The target is a nucleotidyltransferase domain-containing protein from Methanofollis, possibly a single domain of it.

Target sequence: METAAEAWPHVVGPLADHPAVLAIVLFGSTATGNRRPFSDIDLCIIASRPLQREEKEDLFSNSAPGFDLSLFQDLPLIIQYRVFRDGKVLFCRDEMQLQRLKGRTISRYLDFSHILRRCSERVLGECHARS

Starting nanobody, numbered sequentially along the chain: QVKLEESGGGLVQAGGSLRLSCAASGRTFGLSKMGWFRQTPGKERELVAAINIKIGRPHYADSVKGRFTISRDNAKSTVYLQMNSLKPEDTAVYYCAAKIFGLQYEYWGPGTQVTVSS

Predicted starting complex, target first:
Amino acid sequence: METAAEAWPHVVGPLADHPAVLAIVLFGSTATGNRRPFSDIDLCIIASRPLQREEKEDLFSNSAPGFDLSLFQDLPLIIQYRVFRDGKVLFCRDEMQLQRLKGRTISRYLDFSHILRRCSERVLGECHARS
Amino acid sequence: QVKLEESGGGLVQAGGSLRLSCAASGRTFGLSKMGWFRQTPGKERELVAAINIKIGRPHYADSVKGRFTISRDNAKSTVYLQMNSLKPEDTAVYYCAAKIFGLQYEYWGPGTQVTVSS
């Protein structure tokens, strides 16, 4: 992959042009550039603000075959954490805002994982932790 | 974790129609795509159609465009494949599959036979 800004310009460019897009992050096993049969290129779109349904539909109208686009805010916390841990940032509009989001996401995940560890330590497996 | 149940396969004459269904159960909250693959004996599985289950955007193999329609019912965690204008070349075992964002298709149904007679 050349530079992060030049990867897949027909998909990344239109997404980055949308003013609500804070960042675009390449994620998944195909991030190494070794595609397999049925593999999608997984792009996580991070918005700077909540998007309405119509805005999501317009944004994702720029998808192309072989791509799996997801909005970061719609992902489960464990996947959000992995996007920051394992992902490669292809575009970022505001680095400080992105780093604050990363920090909050990691903190939320660590709090969640502590709760999970306490639940897994119970003998009967009847855990109702709702923190 | 995710369990897929297929239905709707069978025998049909060329030019006919079938509707396949795939219900997902279990921990479906992380799924990003569901789709239909097909396989004939001695050949690799091939993608027929897939749909992003969050935004409803479909994708089709060239061989089925205009004849097949994939759709979703998120309330039932169910994906459908409407197969119209069926040809003998469409004869295959059809598999439902699902993936989590960032991963490969790792959840597969047992498959349903579709047979299109001349």
């Amino acid at each position: 992959m050349e530079t992060a800004a030049e990867a897949w310009p027909h998909v990344v460019g239109p997404l980055a042009d949308h003013p609500a897009v804070l960042a675009i992050v390449l994620f998944g096993s195909t991030a190494t550039g070794n595609r397999r049969p049925f593999s999608d290129i997984d792009l996580c779109i991070i918005a700077s603000r909540p998007l309405q349904r119509e805005e999501k539909e317009d944004l994702f109208s720029n998808s192309a075959p072989g791509f799996d686009l997801s909005l970061f805010q719609d992902l489960p916390l464990i996947i959000q954490y992995r996007v920051f841990r394992d992902g490669k940032v292809l575009f970022c509009r505001d680095e400080m805002q992105l780093q604050r989001l990363k920090g909050r996401t990691i903190s939320r995940y660590l709090d969640f994982s502590h709760i999970l560890r306490r639940c897994s330590e119970r003998v009967l497996g009847e855990c109702h932790a709702r923190s | 974790q995710v369990k897929l149940e297929e239905s709707g396969g069978g025998l049909v004459q060329a030019g006919g129609s079938l509707r396949l269904s795939c219900a997902a159960s279990g921990r479906t909250f992380g799924l990003s795509k569901m789709g239909w693959f097909r396989q004939t004996p001695g050949k690799e599985r091939e993608l027929v159609a897939a749909i992003n289950i969050k935004i409803g955007r479909p994708h089709y193999a060239d061989s089925v465009k205009g004849r097949f329609t994939i759709s979703r019912d998120n309330a039932k965690s169910t994906v459908y494949l409407q197969m119209n204008s069926l040809k003998p070349e469409d004869t295959a075992v059809y598999y439902c599959a699902a993936k989590i964002f960032g991963l490969q298709y790792e959840y597969w149904g047992p498959g349903t036979q579709v047979t299109v007679s001349s």

All structures and binding changes here are computed, drawn from a model's assessment of each variant's interface rather than from measurement.

## Design 1: positions 54 and 101

The binder receives p.Lys54Arg in CDR2 and p.Phe101Asp in CDR3. The starting design cannot be placed reliably, so neither original residue has known partners. Probably, the pair leaves the binder binding the target less tightly. Its placement is also uncertain, leaving no contacts to explain the loss, and the start remains the current lead.

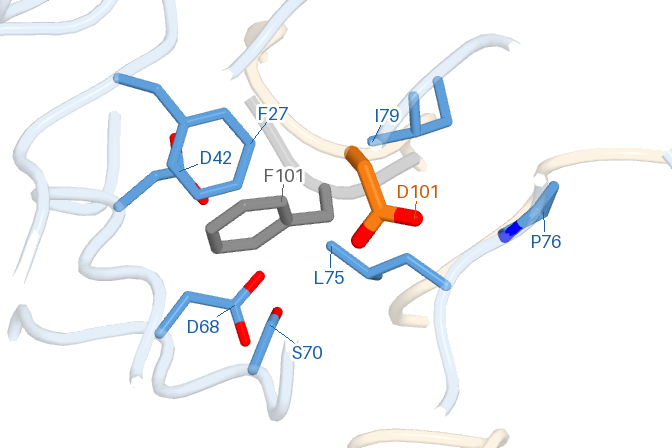
Close-up of p.Phe101Asp with target Phe27, Asp42 and Leu75, showing the old side chain in gray, the new in orange and target residues in blue. Dashes in these pictures mark polar contacts in a single prediction; the text goes by what most predictions agree on, which may be fewer bonds.

## Design 2: positions 30 and 104

Next come p.Gly30Leu in CDR1 and p.Gln104Asp in CDR3, again without known prior contacts. Predicted binding is better than that of the current lead, and both are carried forward. A defined pose emerges: Leu30 grazes target Pro76, while Asp104 hydrogen-bonds to target Ser29 and Ser39 and rests against Arg36 and Ser39. Either substitution could be responsible.

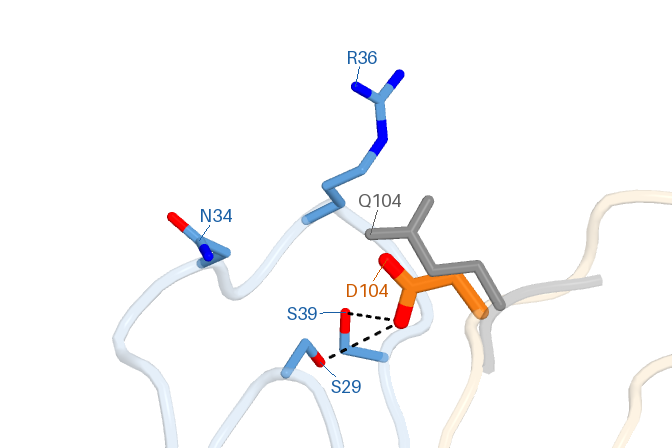
p.Gln104Asp with target Ser29, Arg36 and Ser39.

## Design 3: position 101

The substitution p.Phe101Tyr adds a hydroxyl to a CDR3 ring lying against target Phe27, Asp42, Leu43, Cys44, Asp68, Ser70 and Leu75. It is expected to raise affinity and joins the lead.

Tyr101 sits against target Ser70, Leu75, Pro76 and Ile79. Binder Leu30 reaches Ile79 too, and binder Gly102 forms a backbone-to-backbone hydrogen bond with target Ser29. Binder Asn52 loses its bond to target Leu69, and binder Lys99 its salt bridge to target Asp40. The hydroxyl may favor a ring position that seats the loop better.

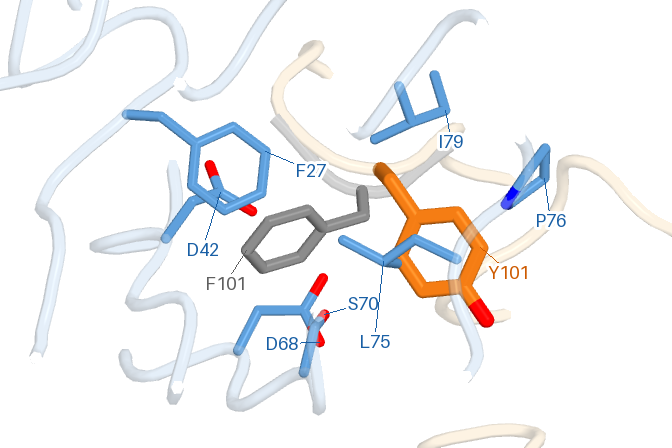
p.Phe101Tyr with target Phe27, Ser70, Leu75, Pro76 and Ile79.

## Design 4: position 101

With p.Tyr101Val, a small branched side chain replaces the ring on target Ser70, Leu75, Pro76 and Ile79. This variant is dropped, as it is predicted to bind worse. Val101 touches target Phe27, Leu75 and Ile79, but the Gly102 bond to target Ser29 disappears, as does the packing of binder Leu30 and Lys99 on target Ile79 and Asp40. Valine seems too short to span the patch.

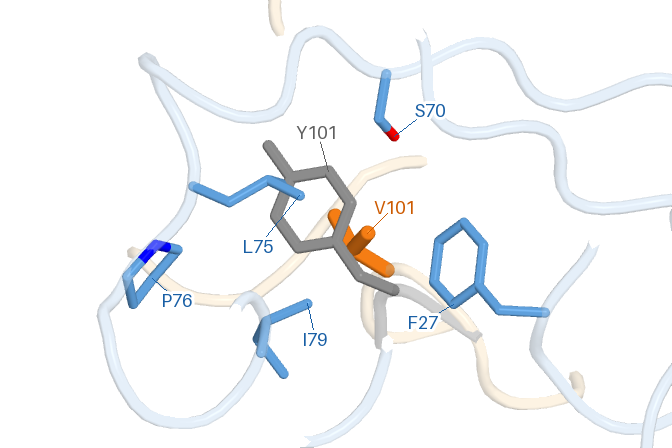
p.Tyr101Val with target Phe27, Leu75 and Ile79.

## Design 5: position 99

Binder Lys99 in CDR3 leans on target Asp40 and forms salt bridges with Asp42 and Asp68; p.Lys99Arg preserves its charge. The substitution probably loosens binding and is not kept. Arg99 retains those contacts and adds a bridge to Asp40, so the contacts do not explain the loss.

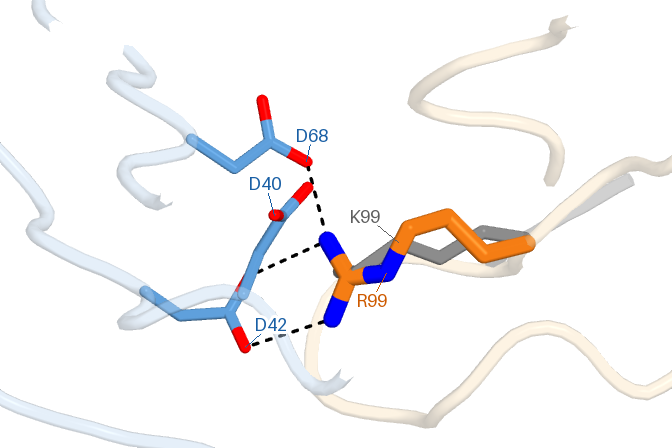
p.Lys99Arg with target Asp40, Asp42 and Asp68.

## Design 6: positions 57 and 104

This design combines p.Arg57Ile in CDR2 with p.Asp104Gly. Arg57 hydrogen-bonds to the backbone of target Phe60 and touches Ser61; Asp104 bonds to target Ser29 and Ser39 and rests on Arg36. Modelled binding surpasses that of the current lead, and both substitutions stay.

Ile57 lies against target Phe60, while Gly104 only skims Arg36 and Ser39. Binder Glu106 gains a salt bridge to target Arg36, and binder Lys99 packs against target Asp68. Isoleucine plausibly suits the aromatic surface, and removing Asp104 may free Arg36 for Glu106, but their contributions cannot be separated.

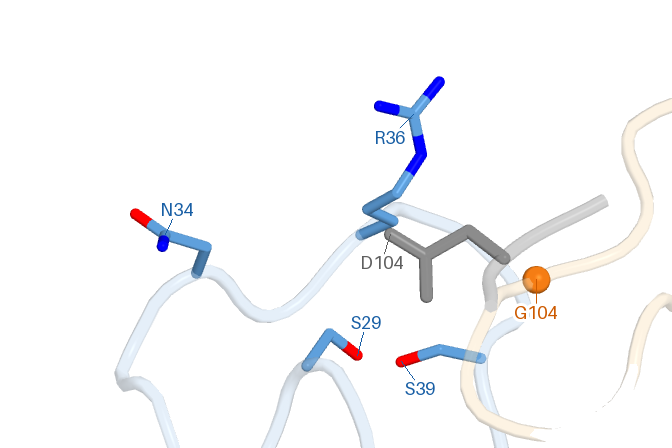
p.Asp104Gly with target Ser29, Arg36 and Ser39.

## Design 7: position 101

The substitution p.Tyr101Met puts a flexible chain where the ring meets target Ser70, Leu75, Pro76 and Ile79. It is expected to lower affinity sharply, so tyrosine stays. Met101 keeps all those partners except Ser70, a small change for so large a loss. The site may need a rigid, flat ring as well as hydrophobic contact.

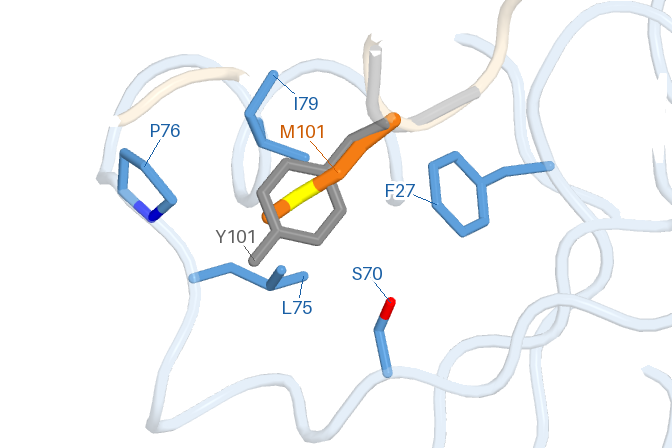
p.Tyr101Met with target Ser70, Leu75, Pro76 and Ile79.

## Design 8: position 54

Binder Lys54 only brushes target Asp74, and p.Lys54Gln makes it a neutral amide. The variant is a keeper, predicted to bind better.

Gln54 nestles against target Phe60, Ser70, Leu71 and Asp74 and hydrogen-bonds to the backbones of Leu71 and Asp74. Nearby, binder Asn52 gains contact with target Phe60, and binder Ile55 with target Arg53 and Glu57. An amide can both donate and accept hydrogen bonds, which likely suits this exposed backbone and draws CDR2 closer.

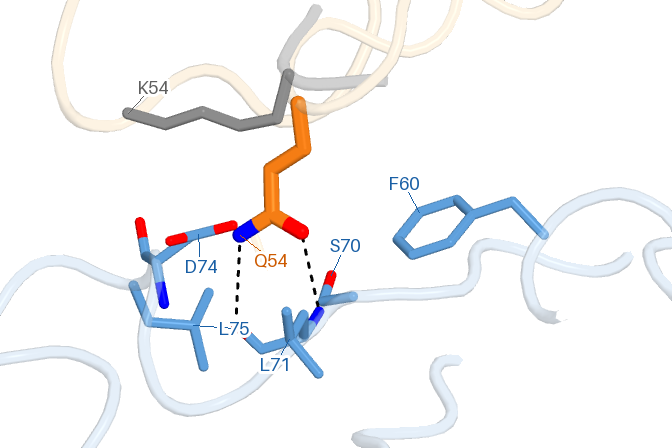
p.Lys54Gln with target Phe60, Ser70, Leu71 and Asp74.

## Design 9: positions 54 and 103

Here p.Gln54Gly removes the side chain bonded to target Leu71 and Asp74, and p.Leu103Met alters a CDR3 residue at the fringe of target Arg36 and Asp42. Together they probably leave the binder holding far less tightly, and neither is retained. Gly54 has no lasting contact, and Met103 merely grazes Asp42. Losing the glutamine is the likelier cause, though it is not isolated.

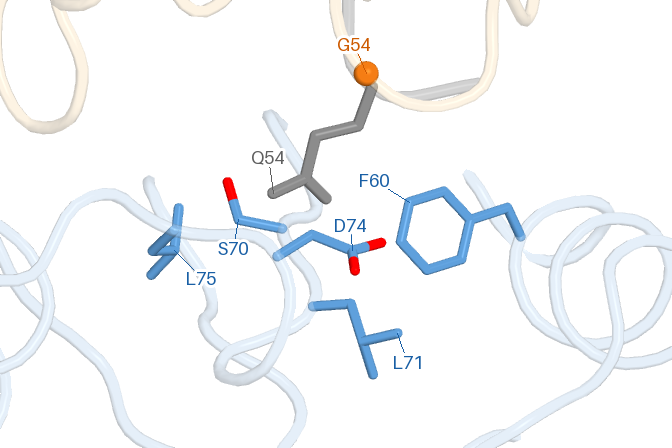
p.Gln54Gly with target Phe60, Leu71 and Asp74.

## Design 10: positions 99 and 104

Now p.Lys99Arg accompanies p.Gly104Asp. Lys99 engages target Asp40, Asp42 and Asp68, while Gly104 lightly touches target Phe38 and Ser39. Computed binding is far worse than that of the current lead, which stands. Arg99 adds a bridge to Asp40 but stops packing on Asp68, and Asp104 hydrogen-bonds to Ser39. The new polar contacts may not repay the cost of fitting larger groups here.

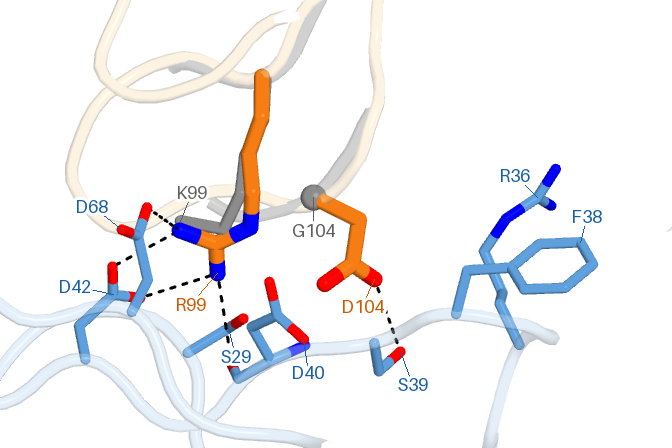
p.Lys99Arg and p.Gly104Asp with target Ser39, Asp40, Asp42 and Asp68.

## Design 11: position 59

The substitution p.His59Asp changes a CDR2 residue resting on target Pro65. It is expected to leave affinity about intact, and the lead is unchanged. Asp59 makes no persistent contact, suggesting that Pro65 contributes little.

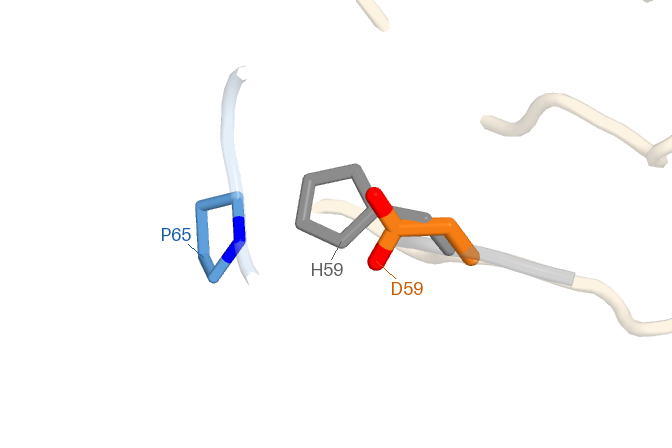
p.His59Asp with target Pro65.

## Design 12: positions 33 and 101

This design pairs p.Lys33Leu in CDR1 with p.Tyr101Ile. Lys33 forms a salt bridge with target Asp40, bonds to the Phe67 backbone and packs against Asp68; Tyr101 covers target Ser70, Leu75, Pro76 and Ile79. The variant is discarded, with much weaker predicted binding.

Leu33 keeps only Asp68, and Ile101 touches target Phe27 and Leu75. Binder Phe29, Leu30 and Asn52 lose their packing on target Pro76, Ile79 and Phe60, respectively. Removing either the charge or the ring could be costly.

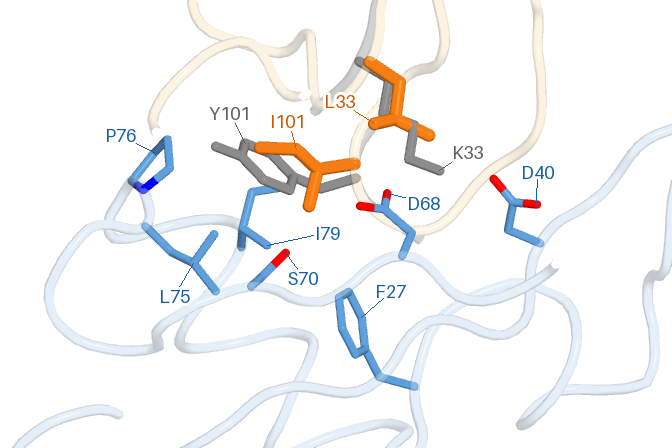
p.Lys33Leu and p.Tyr101Ile with target Phe27, Asp40, Asp68 and Leu75.

## Design 13: position 99

On the current lead, p.Lys99Arg alone replaces the lysine among target Asp40, Asp42 and Asp68. It probably weakens binding and is set aside. Arg99 keeps every contact and adds a salt bridge and a hydrogen bond to Asp40, the latter to its backbone. The contacts again give no explanation; perhaps the broad guanidinium fits less comfortably. The loss is smaller than in design 10, implicating Asp104 there.

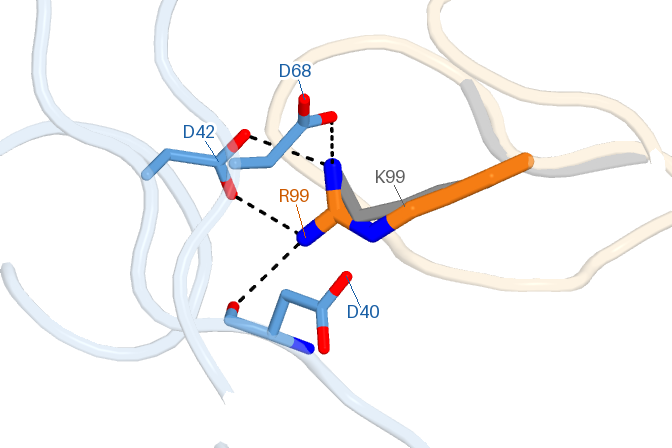
p.Lys99Arg with target Asp40, Asp42 and Asp68.

## Design 14: positions 99 and 102

Here p.Lys99Arg, at the same target aspartates, comes with p.Gly102Phe in CDR3. The backbone of Gly102 hydrogen-bonds to target Ser29 and Asp42. Predicted binding falls far below that of the current lead, so neither is adopted. The binder can no longer be placed reliably. Since Arg99 alone costs less, the phenyl ring probably crowds a close backbone approach.

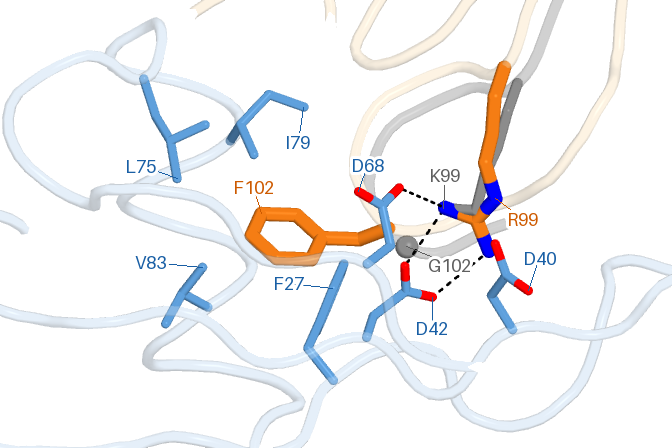
p.Gly102Phe and p.Lys99Arg with target Phe27, Asp40, Asp42 and Asp68.

## Design 15: positions 54 and 102

The substitution p.Gln54Ser shortens the side chain bonded to target Leu71 and Asp74, and p.Gly102Ala adds a methyl beside the backbone bonds to target Ser29 and Asp42. The pair is expected to reduce affinity greatly and is not carried forward.

The binder shifts: Ser54 only brushes Asp74, and Ala102 trades its hydrogen bonds for contact with target Phe27. Binder Ser32 and Lys33 let go of target Asp68, and Lys33 also of Phe67. Serine may be too short, alanine too bulky, or both.

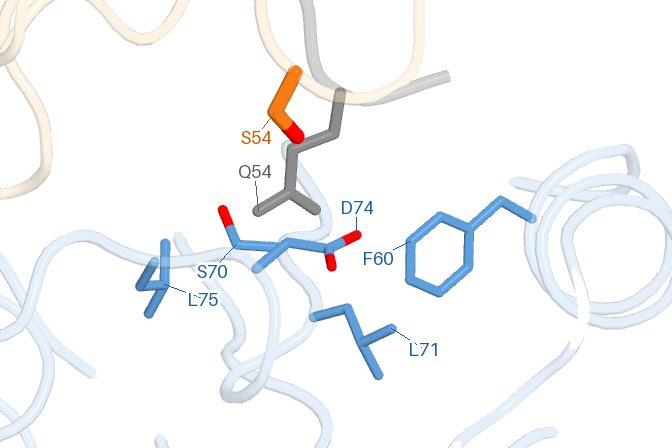
p.Gln54Ser with target Phe60, Leu71 and Asp74.

## Design 16: position 105

Binder Tyr105 in CDR3 lies against target Phe38, and p.Tyr105Val removes its ring. The variant is dropped, with poorer modelled binding. Val105 has no stable contact, and binder Arg72 ends up near the like-charged target Arg53. Lost aromatic packing is the likely cause, possibly compounded by repulsion.

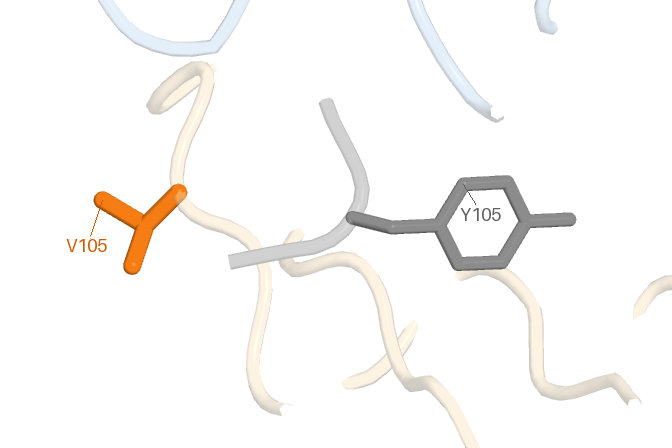
p.Tyr105Val, with the old binder overlaid on the new pose and no target residue near enough to draw.

## What the target wants

Design 8 is the best overall, with a confidently modelled interface and far better predicted binding than the start. It carries p.Gly30Leu, p.Lys54Gln, p.Arg57Ile, p.Phe101Tyr and p.Gln104Gly.

Final sequence: QVKLEESGGGLVQAGGSLRLSCAASGRTFLLSKMGWFRQTPGKERELVAAINIQIGIPHYADSVKGRFTISRDNAKSTVYLQMNSLKPEDTAVYYCAAKIYGLGYEYWGPGTQVTVSS

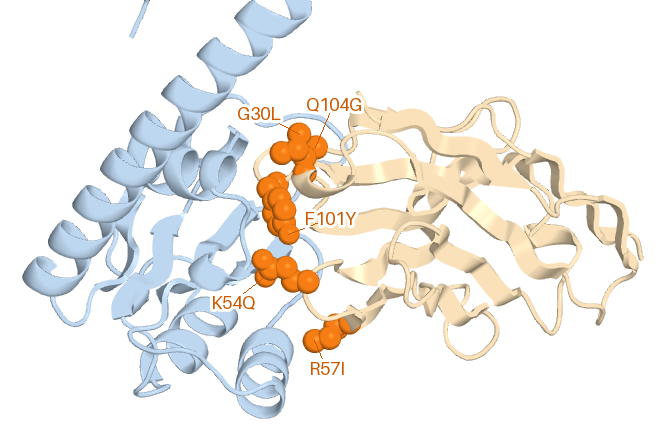
The final complex, with the target pale blue, the binder pale orange and side chains that differ from the start as orange spheres.

The predictions favor lysines at binder positions 33 and 99, facing the acidic cluster of target Asp40, Asp42 and Asp68. They favor tyrosine at 101 over target Leu75, Pro76 and Ile79, flanked by binder Phe29 and Leu30. In CDR2, they favor glutamine at 54 for the backbone of target Leu71 and Asp74, with binder Ile55 and Ile57 against target Phe60.

Along the target's loops, the predictions favor glycine at binder positions 102 and 104, an aromatic ring at 105 against target Phe38, and Glu106 opposite target Arg36. Binder position 59 appears tolerant. The evidence for positions 30, 33, 57, 102 and 104 comes from paired substitutions, and binder Phe29, Ile55 and Glu106 are supported only by their contacts.

The predictions disfavor arginine at 99 despite its extra salt bridge, non-aromatic residues at 101 and valine at 105. Less certainly, they argue against shortening Gln54, removing the charge at 33 or adding a side chain at 102.